User: The target is a JAB domain-containing protein from Acinetobacter: MSCTEDNFIHQKLFEIRAKELPKETGGVILGYIDQKLKSIYIVDVCEAPHDSIATPTTFIRGSEGLSDYIDLCREKTAHIVRYIGDWHSHPDHVSTSPSALDEVLLTDLQNKIDDPDDPVLMAIINSNKVSFYL
The starting nanobody, numbered sequentially like the target: QVQLQESGGGLVQAGDSLRLSCTTSGSVSRIDITGWFRQAPGEEREFGASIDSGGDTKYADSVKGRFTISRDNAKNTVYLQMNSLKAEDTAVYYCAAVLPGGFVPIDEIKYWGQGTQVTVSS

Co-folded model of the target and the binder:
């Protein structure tokens, strides 16, 4: 499965992260999946909902306004663009490798997907790298 | 494993105060964030207040200025002092705990208490 994103997405991720340092941050990833081409297309990444809770080592993604925003994006794109995963940041000098908790979460999220053939994407970002996991 | 037990709920009149307690056991030294959430009938669970291991606090706008979260590490207990209670504060109040080094959506938090009912009559 390959992942395609615009340079705008990388720039947006680094800018959001920089505003929240030294705390972690994150949000949902919007896009679409082409199962026939085995490709994931990232259309946008979101800032943390207002009710999110963050420390330098932990990020709890809130839900305030999130369902309405995702529904609006689906309606505006004839249901092509949708929730495809989550991203979160790591501090400076910490790799973009997933923690054991990240790996468990990714498995749990995949088990909740209505279409079992659709992957759930996790993106992890630090000071200079964005890494994607399925 | 972390276990959480809430206490201190009850029936009060608008304007009253109430203090909730969340006692934690198990791997308590590993907890990074303890939070209070609430769920009114027919609504989704919503964030109320949190305190992290460094003592930093966060409050939802709807409770800021009226609720205070604090911690007693000797008792492994986190408190929610609720002042100037309103009918809108009626809900089941839950405490939750999150370990460090993780990303988690609110819906995926693993460690919750059983909840304590707070009812505010007008």
């Amino acid at each position: 499965m390959s992942c395609t994103e615009d340079n705008f997405i990388h720039q947006k991720l680094f800018e959001i992260r920089a505003k929240e340092l030294p705390k972690e941050t994150g949000g949902v990833i919007l896009g679409y999946i082409d199962q026939k081409l085995k490709s994931i297309y990232i259309v946008d990444v979101c800032e943390a909902p207002h009710d999110s809770i963050a420390t330098p080592t932990t990020f709890i993604r809130g839900s305030e306004g999130l369902s309405d925003y995702i529904d609006l994006c689906r309606e505006k794109t004839a249901h092509i663009v949708r929730y495809i995963g989550d991203w979160h940041s790591h501090p400076d000098h910490v790799s973009t490798s997933p923690s054991a908790l990240d790996e468990v979460l990714l498995t749990d999220l995949q088990n909740k997907i209505d279409d079992p053939d659709d992957p759930v994407l996790m993106a992890i970002i630090n000071s200079n790298k964005v890494s994607f996991y399925l | 494993q972390v276990q959480l037990q809430e206490s201190g709920g009850g029936l009060v009149q608008a304007g009253d105060s109430l203090r909730l307690s969340c006692t934690t056991s198990g791997s308590v030294s590993r907890i990074d964030i303890t939070g209070w959430f609430r769920q009114a009938p027919g609504e989704e669970r919503e964030f109320g207040a949190s305190i992290d291991s460094g003592g930093d606090t966060k409050y939802a706008d709807s409770v800021k200025g009226r609720f205070t979260i604090s911690r007693d590490n000797a008792k492994n207990t986190v408190y929610l002092q609720m002042n100037s209670l309103k009918a809108e504060d009626t809900a089941v109040y839950y405490c939750a705990a999150v370990l460090p080094g993780g990303f988690v959506p609110i819906d995926e938090i693993k460690y919750w208490g059983q909840g304590t009912q707070v009812t505010v009559s007008s």

Model: All structures and changes in binding described here are computed predictions, not measurements.

User: The binder's Gly102, in CDR3, forms a backbone hydrogen bond with target Phe59. How would you rate G102F?

Model: Harmful, by prediction. Phe102 keeps that bond and meets target Leu101, while binder Gly101 loses its bond to target Ser99. A hydrophobic side chain may be a poor fit here.

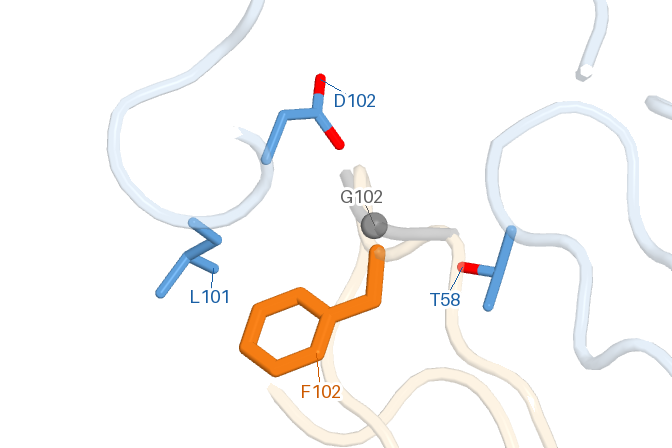
G102F beside target Thr58, Leu101 and Asp102, with the old side chain gray, the new one orange and target residues blue. Only one of the repeated predictions is pictured each time, with dashes for its possible hydrogen bonds; the discussion ignores those that don't recur across predictions.

User: Binder Pro100 only grazes target Thr57, Thr58 and Leu101. With P100K and G102R together, is binding up, down or flat?

Model: Up, in the prediction, making this the running best. Lys100 just brushes target Thr58, and Arg102 keeps the backbone bond while reaching target Leu101. The Ser99 bond disappears here too, so it hardly explains the previous decline. Added positive charge may suit this acidic target, but neither replacement can be credited alone.

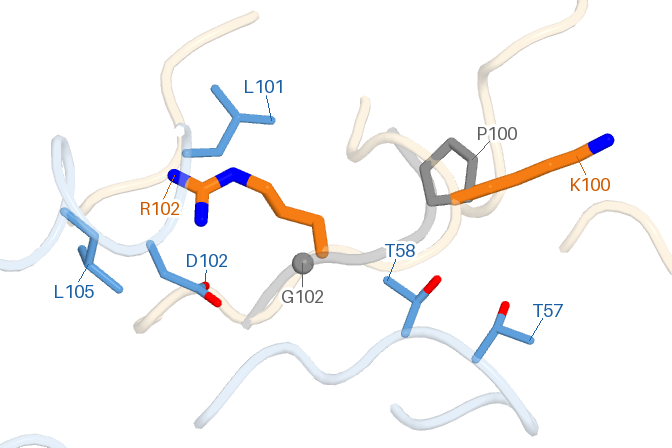
P100K and G102R near target Thr57, Thr58, Leu101 and Asp102.

User: Binder Pro105 rests against target Arg61 and Leu105. Does P105M make the binder stick better?

Model: No, predicted binding stays roughly where it was, so Pro105 remains. Methionine touches target Arg61, Asp108, Leu109 and Lys112, but binder Glu108 loses contact with target Leu105 and Leu109. Gains and losses may cancel.

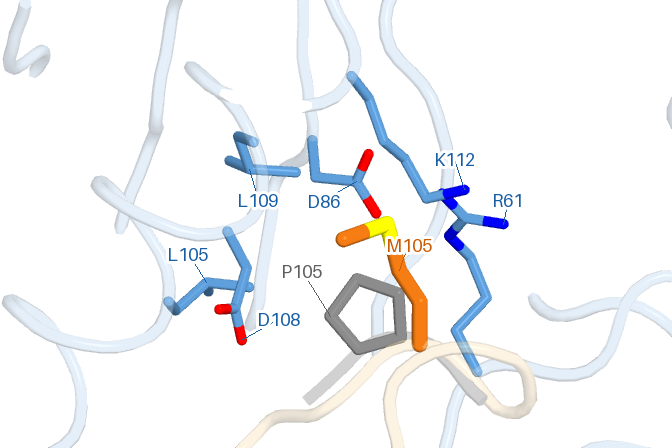
P105M among target Arg61, Leu105, Asp108, Leu109 and Lys112.

User: Binder Arg102 contacts target Phe59 and Leu101, and binder Lys110 forms a salt bridge with target Asp108. Any penalty from R102F with K110N?

Model: Yes, a predicted penalty, and the pair is dropped. Phe102 retains arginine's contacts, but Asn110 has no lasting partner. The lost salt bridge, the reduced positive charge or phenylalanine itself could be responsible.

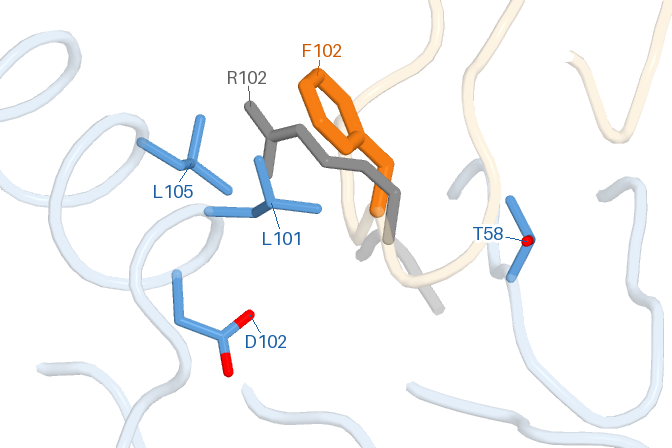
R102F beside target Thr58, Leu101, Asp102 and Leu105.

User: In CDR1, binder Ile33 nestles among target Ile53, Thr55, Thr58 and Ile60. In CDR2, Lys58 hydrogen-bonds to the backbone of target His50 and Ser52. How do I33M and K58D affect recognition?

Model: Predicted recognition suffers badly, and no reliable bound arrangement emerges. Aspartate cannot donate lysine's hydrogen bonds and might repel target Asp51, while methionine may fit less snugly. Either could be the cause.

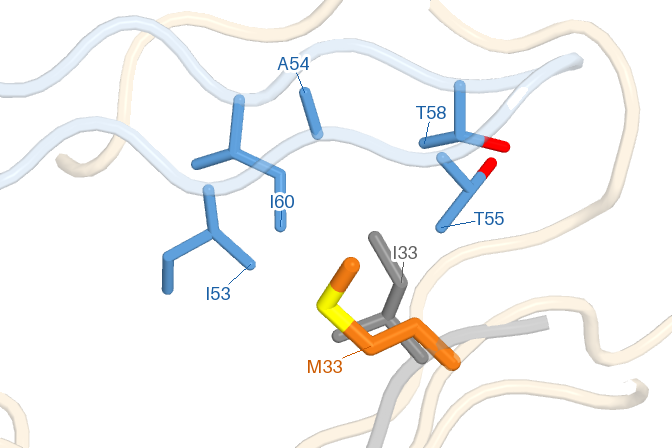
I33M among target Ile53, Thr55, Thr58 and Ile60.

User: Binder Gly101 hydrogen-bonds through its backbone to target Thr57 and Thr58. Should we expect G101D to improve binding?

Model: No, expect no meaningful change, so glycine stays. Asp101 makes the same bonds, suggesting that the main chain does the work here.

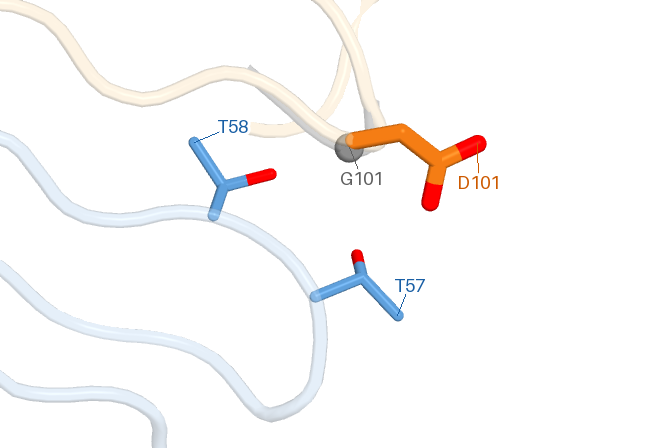
G101D beside target Thr57 and Thr58.

User: Binder Asp52, in CDR2, leans on target Thr55. How would you rate D52V?

Model: Neutral, by prediction, and it is not kept. Valine touches the same threonine, so this contact apparently needs no charge.

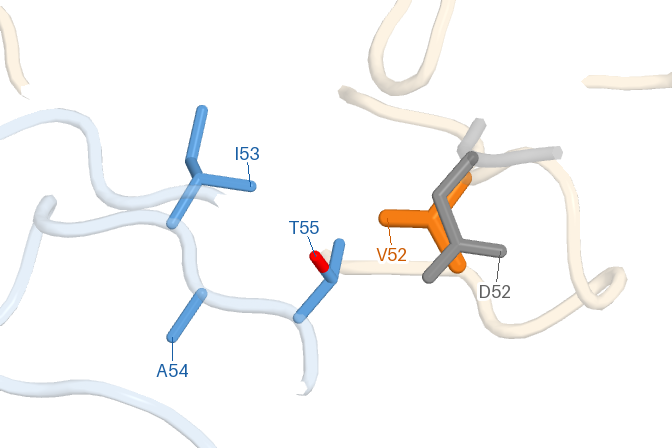
D52V near target Ile53, Ala54 and Thr55.

User: Binder Ile106 touches target Ile60 and Gly62 and shares a backbone bond with Arg61. Up, down or flat for I106L?

Model: Flat, as modelled, so isoleucine stays. Leucine gives up the Ile60 contact but preserves the others, which seems to be enough.

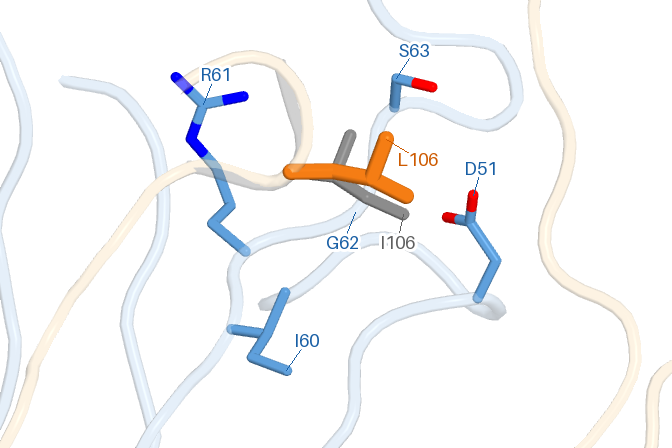
I106L near target Ile60, Arg61 and Gly62.

User: Take binder Ile33, in its niche by target Ile53 and Ile60, and Lys110, paired with target Asp108. Do I33N and K110H make the binder stick better?

Model: No, predicted binding is much worse, and the binder cannot be placed with confidence. Asparagine brings a polar group into a largely nonpolar contact, and mostly uncharged histidine probably gives up the salt bridge. Their shares cannot be separated.

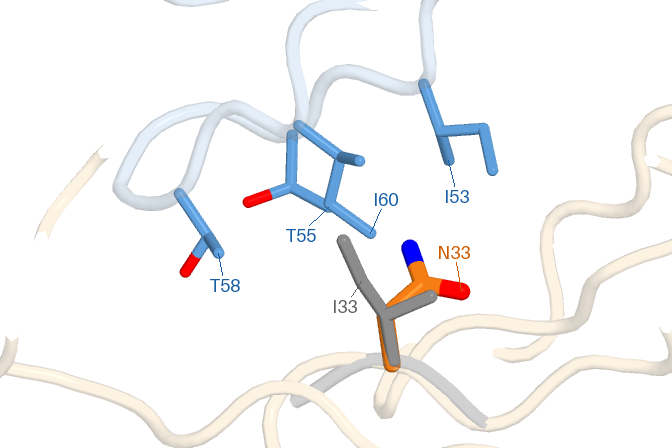
I33N, overlaid on the earlier design's pose, among target Ile53, Thr55, Thr58 and Ile60.

User: Binder Ile106 lies along target Ile60 to Gly62. Binder Glu108 touches target Leu105 and Leu109 and pairs with Lys112, though close to the like-charged Asp108. Any penalty from I106N with E108K?

Model: Yes, a large predicted penalty, with no trustworthy complex to inspect. Asparagine may weaken the hydrophobic packing, and lysine could turn attraction to target Lys112 into repulsion.

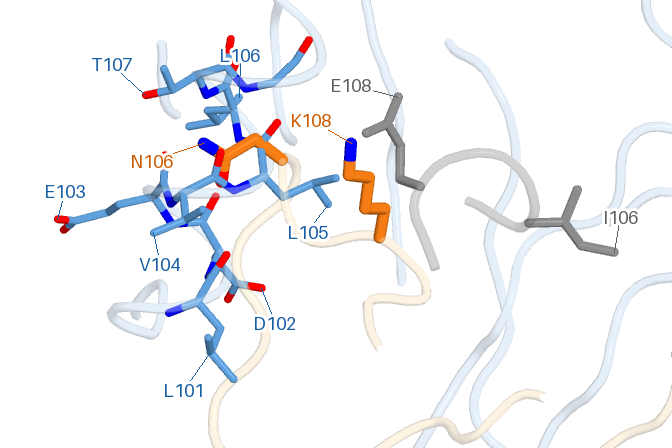
I106N and E108K, overlaid on the earlier design's pose, with target Leu101 through Asp108.

User: Binder Val104 makes backbone bonds with target Phe59 and Arg61 and touches Ile60, while binder Arg102 contacts target Phe59 and Leu101. What do R102I and V104M do to recognition?

Model: Predicted recognition suffers. Both positions keep their contacts, but binder Ile33 loses target Ile60. The longer methionine may crowd that cluster, or isoleucine may be unwelcome at 102.

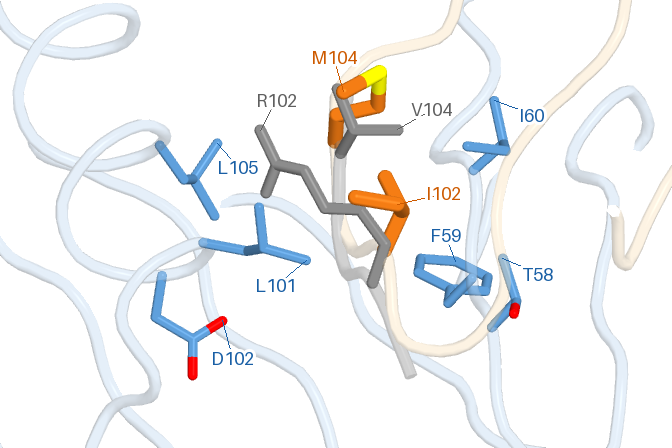
R102I and V104M near target Phe59, Ile60 and Leu101.

User: At those same binder positions, facing target Phe59 to Arg61 and Leu101, should we expect improvement from R102V with V104L?

Model: No, expect a decline. The backbone bonds survive, but Val102 misses target Leu101, binder Ile33 again loses Ile60, and binder Phe103 shifts away from target Asp86 and Leu105. Crowding at 104 is plausible, though again confounded with the change at 102.

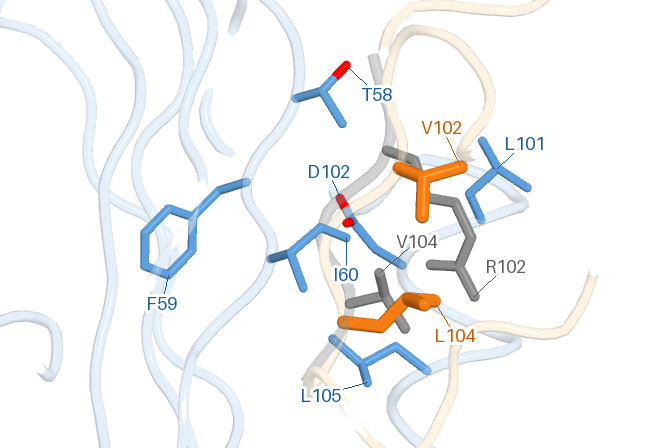
R102V and V104L near target Phe59, Ile60 and Leu101.

User: Binder Asp32, in CDR1, hydrogen-bonds to target Thr55, Thr57 and Thr58, and binder Lys58 bonds to the backbone of target His50 and Ser52. How would you rate D32Y with K58Y?

Model: Very harmful, by prediction, leaving no credible binding arrangement. Bulky rings probably cannot reproduce these polar contacts, though either replacement might account for the loss.

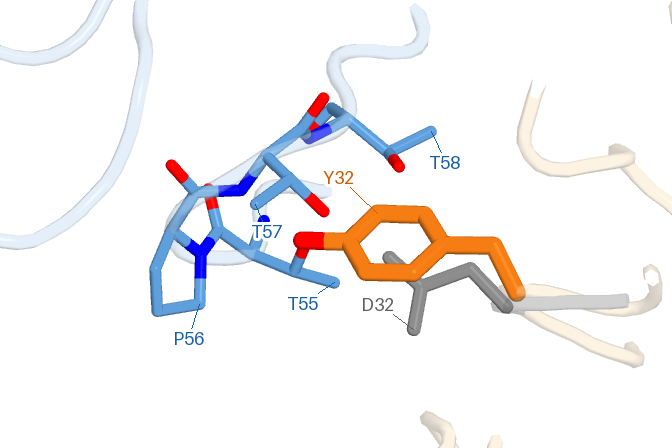
D32Y, overlaid on the earlier design's pose, beside target Thr55 through Thr58.

User: Binder Pro105 still sits against target Arg61 and Leu105. Up, down or flat for P105E?

Model: Sharply down in the prediction, and the binder's placement becomes uncertain. Methionine is tolerated, so losing the proline ring is unlikely to be the whole reason. A negative charge beside target Leu105 and near Asp86 is the likelier problem.

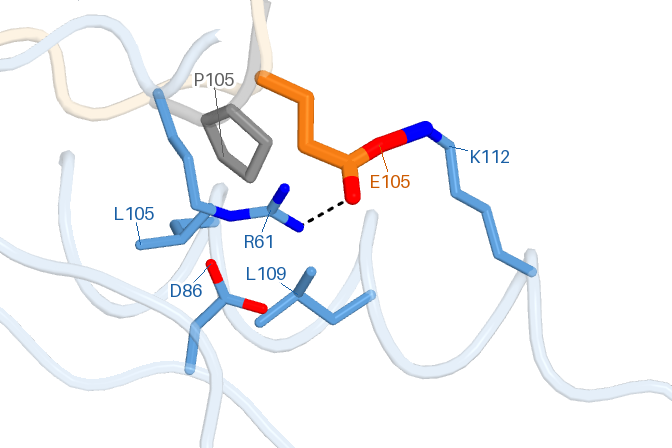
P105E among target Arg61, Asp86, Leu105, Leu109 and Lys112.

User: Binder Asp32 bonds to the target's threonines, and binder Arg102 contacts target Phe59 and Leu101. Do D32E and R102G make the binder stick better?

Model: No, predicted binding is about the same, and the running best stands. Glu32 still touches target Thr55 and Thr58 but hydrogen-bonds only to Thr55. Gly102 keeps just its backbone bond. Arginine may therefore be dispensable, unless the replacements offset each other.

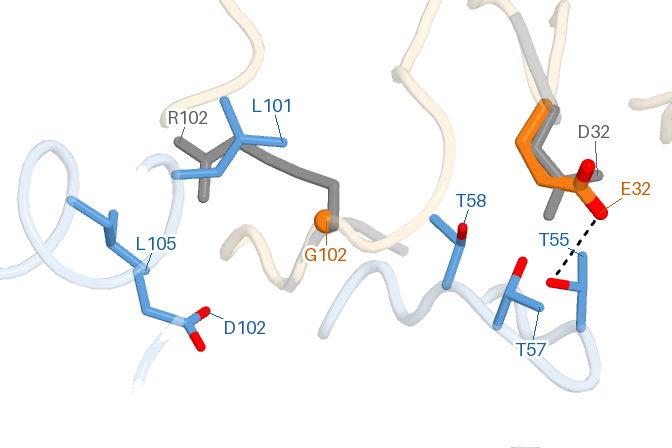
D32E and R102G near target Thr55, Thr57, Thr58 and Leu101.

User: Binder Phe103 sits among target Phe59, Asp86, His88, Leu105 and Met122. Any penalty from F103R?

Model: None; it is a predicted bonus, and the new running best. Arg103 forms salt bridges with target Glu24 and Asp102, hydrogen-bonds to His90 and the Thr57 backbone, and lies against His88. Binder Arg102 also gains a salt bridge with target Asp108. The pocket's acidic and polar groups probably reward a long, positive hydrogen-bond donor more than an aromatic ring.

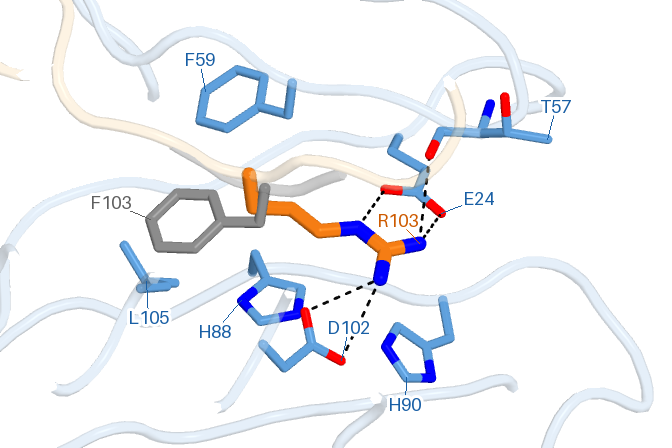
F103R among target Glu24, Thr57, His88, His90 and Asp102.

User: Binder Glu108 now hydrogen-bonds to target Asn111 and pairs with Lys112, while pressing close to Asp108. How does E108L affect recognition?

Model: Predicted recognition looks essentially the same, so glutamate stays. Leucine touches target Asp108 and Lys112. Relief from charge repulsion may balance the lost polar bonds.

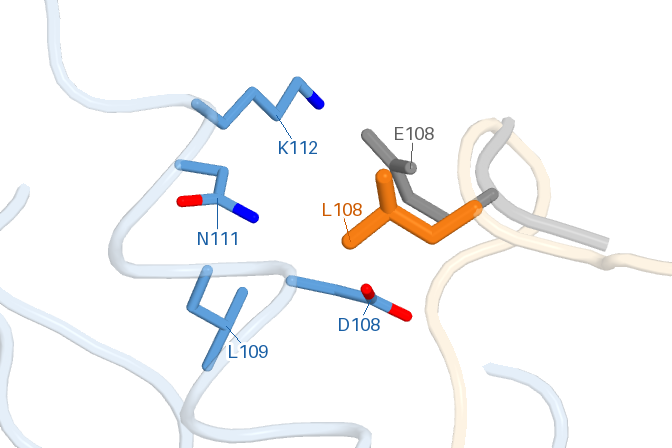
E108L near target Asp108, Leu109, Asn111 and Lys112.

User: Binder Asp32 still bonds to target Thr55, Thr57 and Thr58. Should we expect improvement from D32E alone?

Model: No, expect no meaningful change, so aspartate stays. Glutamate hydrogen-bonds only to target Thr55 but still touches Thr58, suggesting that the full network is not essential.

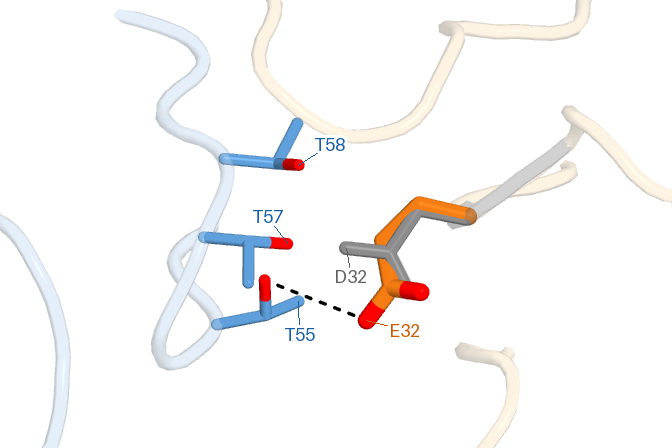
D32E beside target Thr55, Thr57 and Thr58.

User: Which design is best overall, and what does this target want?

Model: The best carries P100K, G102R and F103R, and is predicted to bind far better than the start: QVQLQESGGGLVQAGDSLRLSCTTSGSVSRIDITGWFRQAPGEEREFGASIDSGGDTKYADSVKGRFTISRDNAKNTVYLQMNSLKAEDTAVYYCAAVLKGRRVPIDEIKYWGQGTQVTVSS

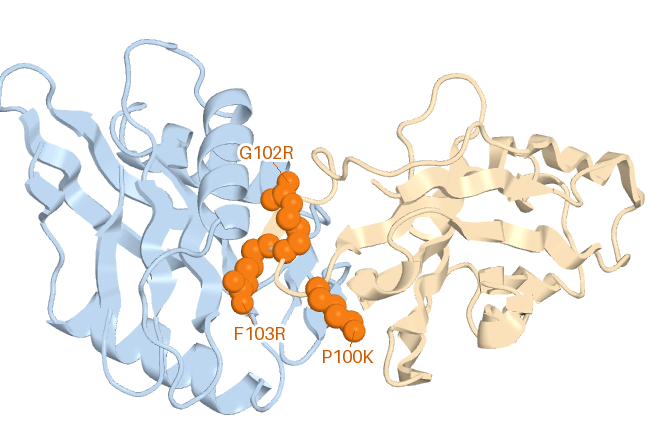
The whole final complex, with the target pale blue, the binder pale orange and side chains that differ from the start as orange spheres.

The predictions favor a CDR3 whose backbone, at positions 101, 102, 104 and 106, pairs with the target strand around Phe59 to Arg61. The clearest side-chain preference is binder Arg103, reaching target Glu24 and Asp102. Lys100 and Arg102 help as a pair, although glycine also seems acceptable at 102.

Around target Ile53 and Ile60, the predictions favor keeping the binder's hydrophobic Ile33 and Val104, with isoleucine or leucine at 106. They also favor an acidic residue at binder position 32 for the target's threonines, Lys58 for the backbone of target His50 and Ser52, and proline or methionine at 105. Binder positions 52, 101 and 108 accept valine, aspartate and leucine, respectively, without predicted gain.

The clearest things to avoid in the binder are phenylalanine at 102 and glutamate at 105. Other hydrophobic residues at 102, larger ones at 104, asparagine at 106, lysine at 108, tyrosine at 32 and replacements of Ile33, Lys58 or Lys110 also look unfavorable, but that evidence comes only from paired changes.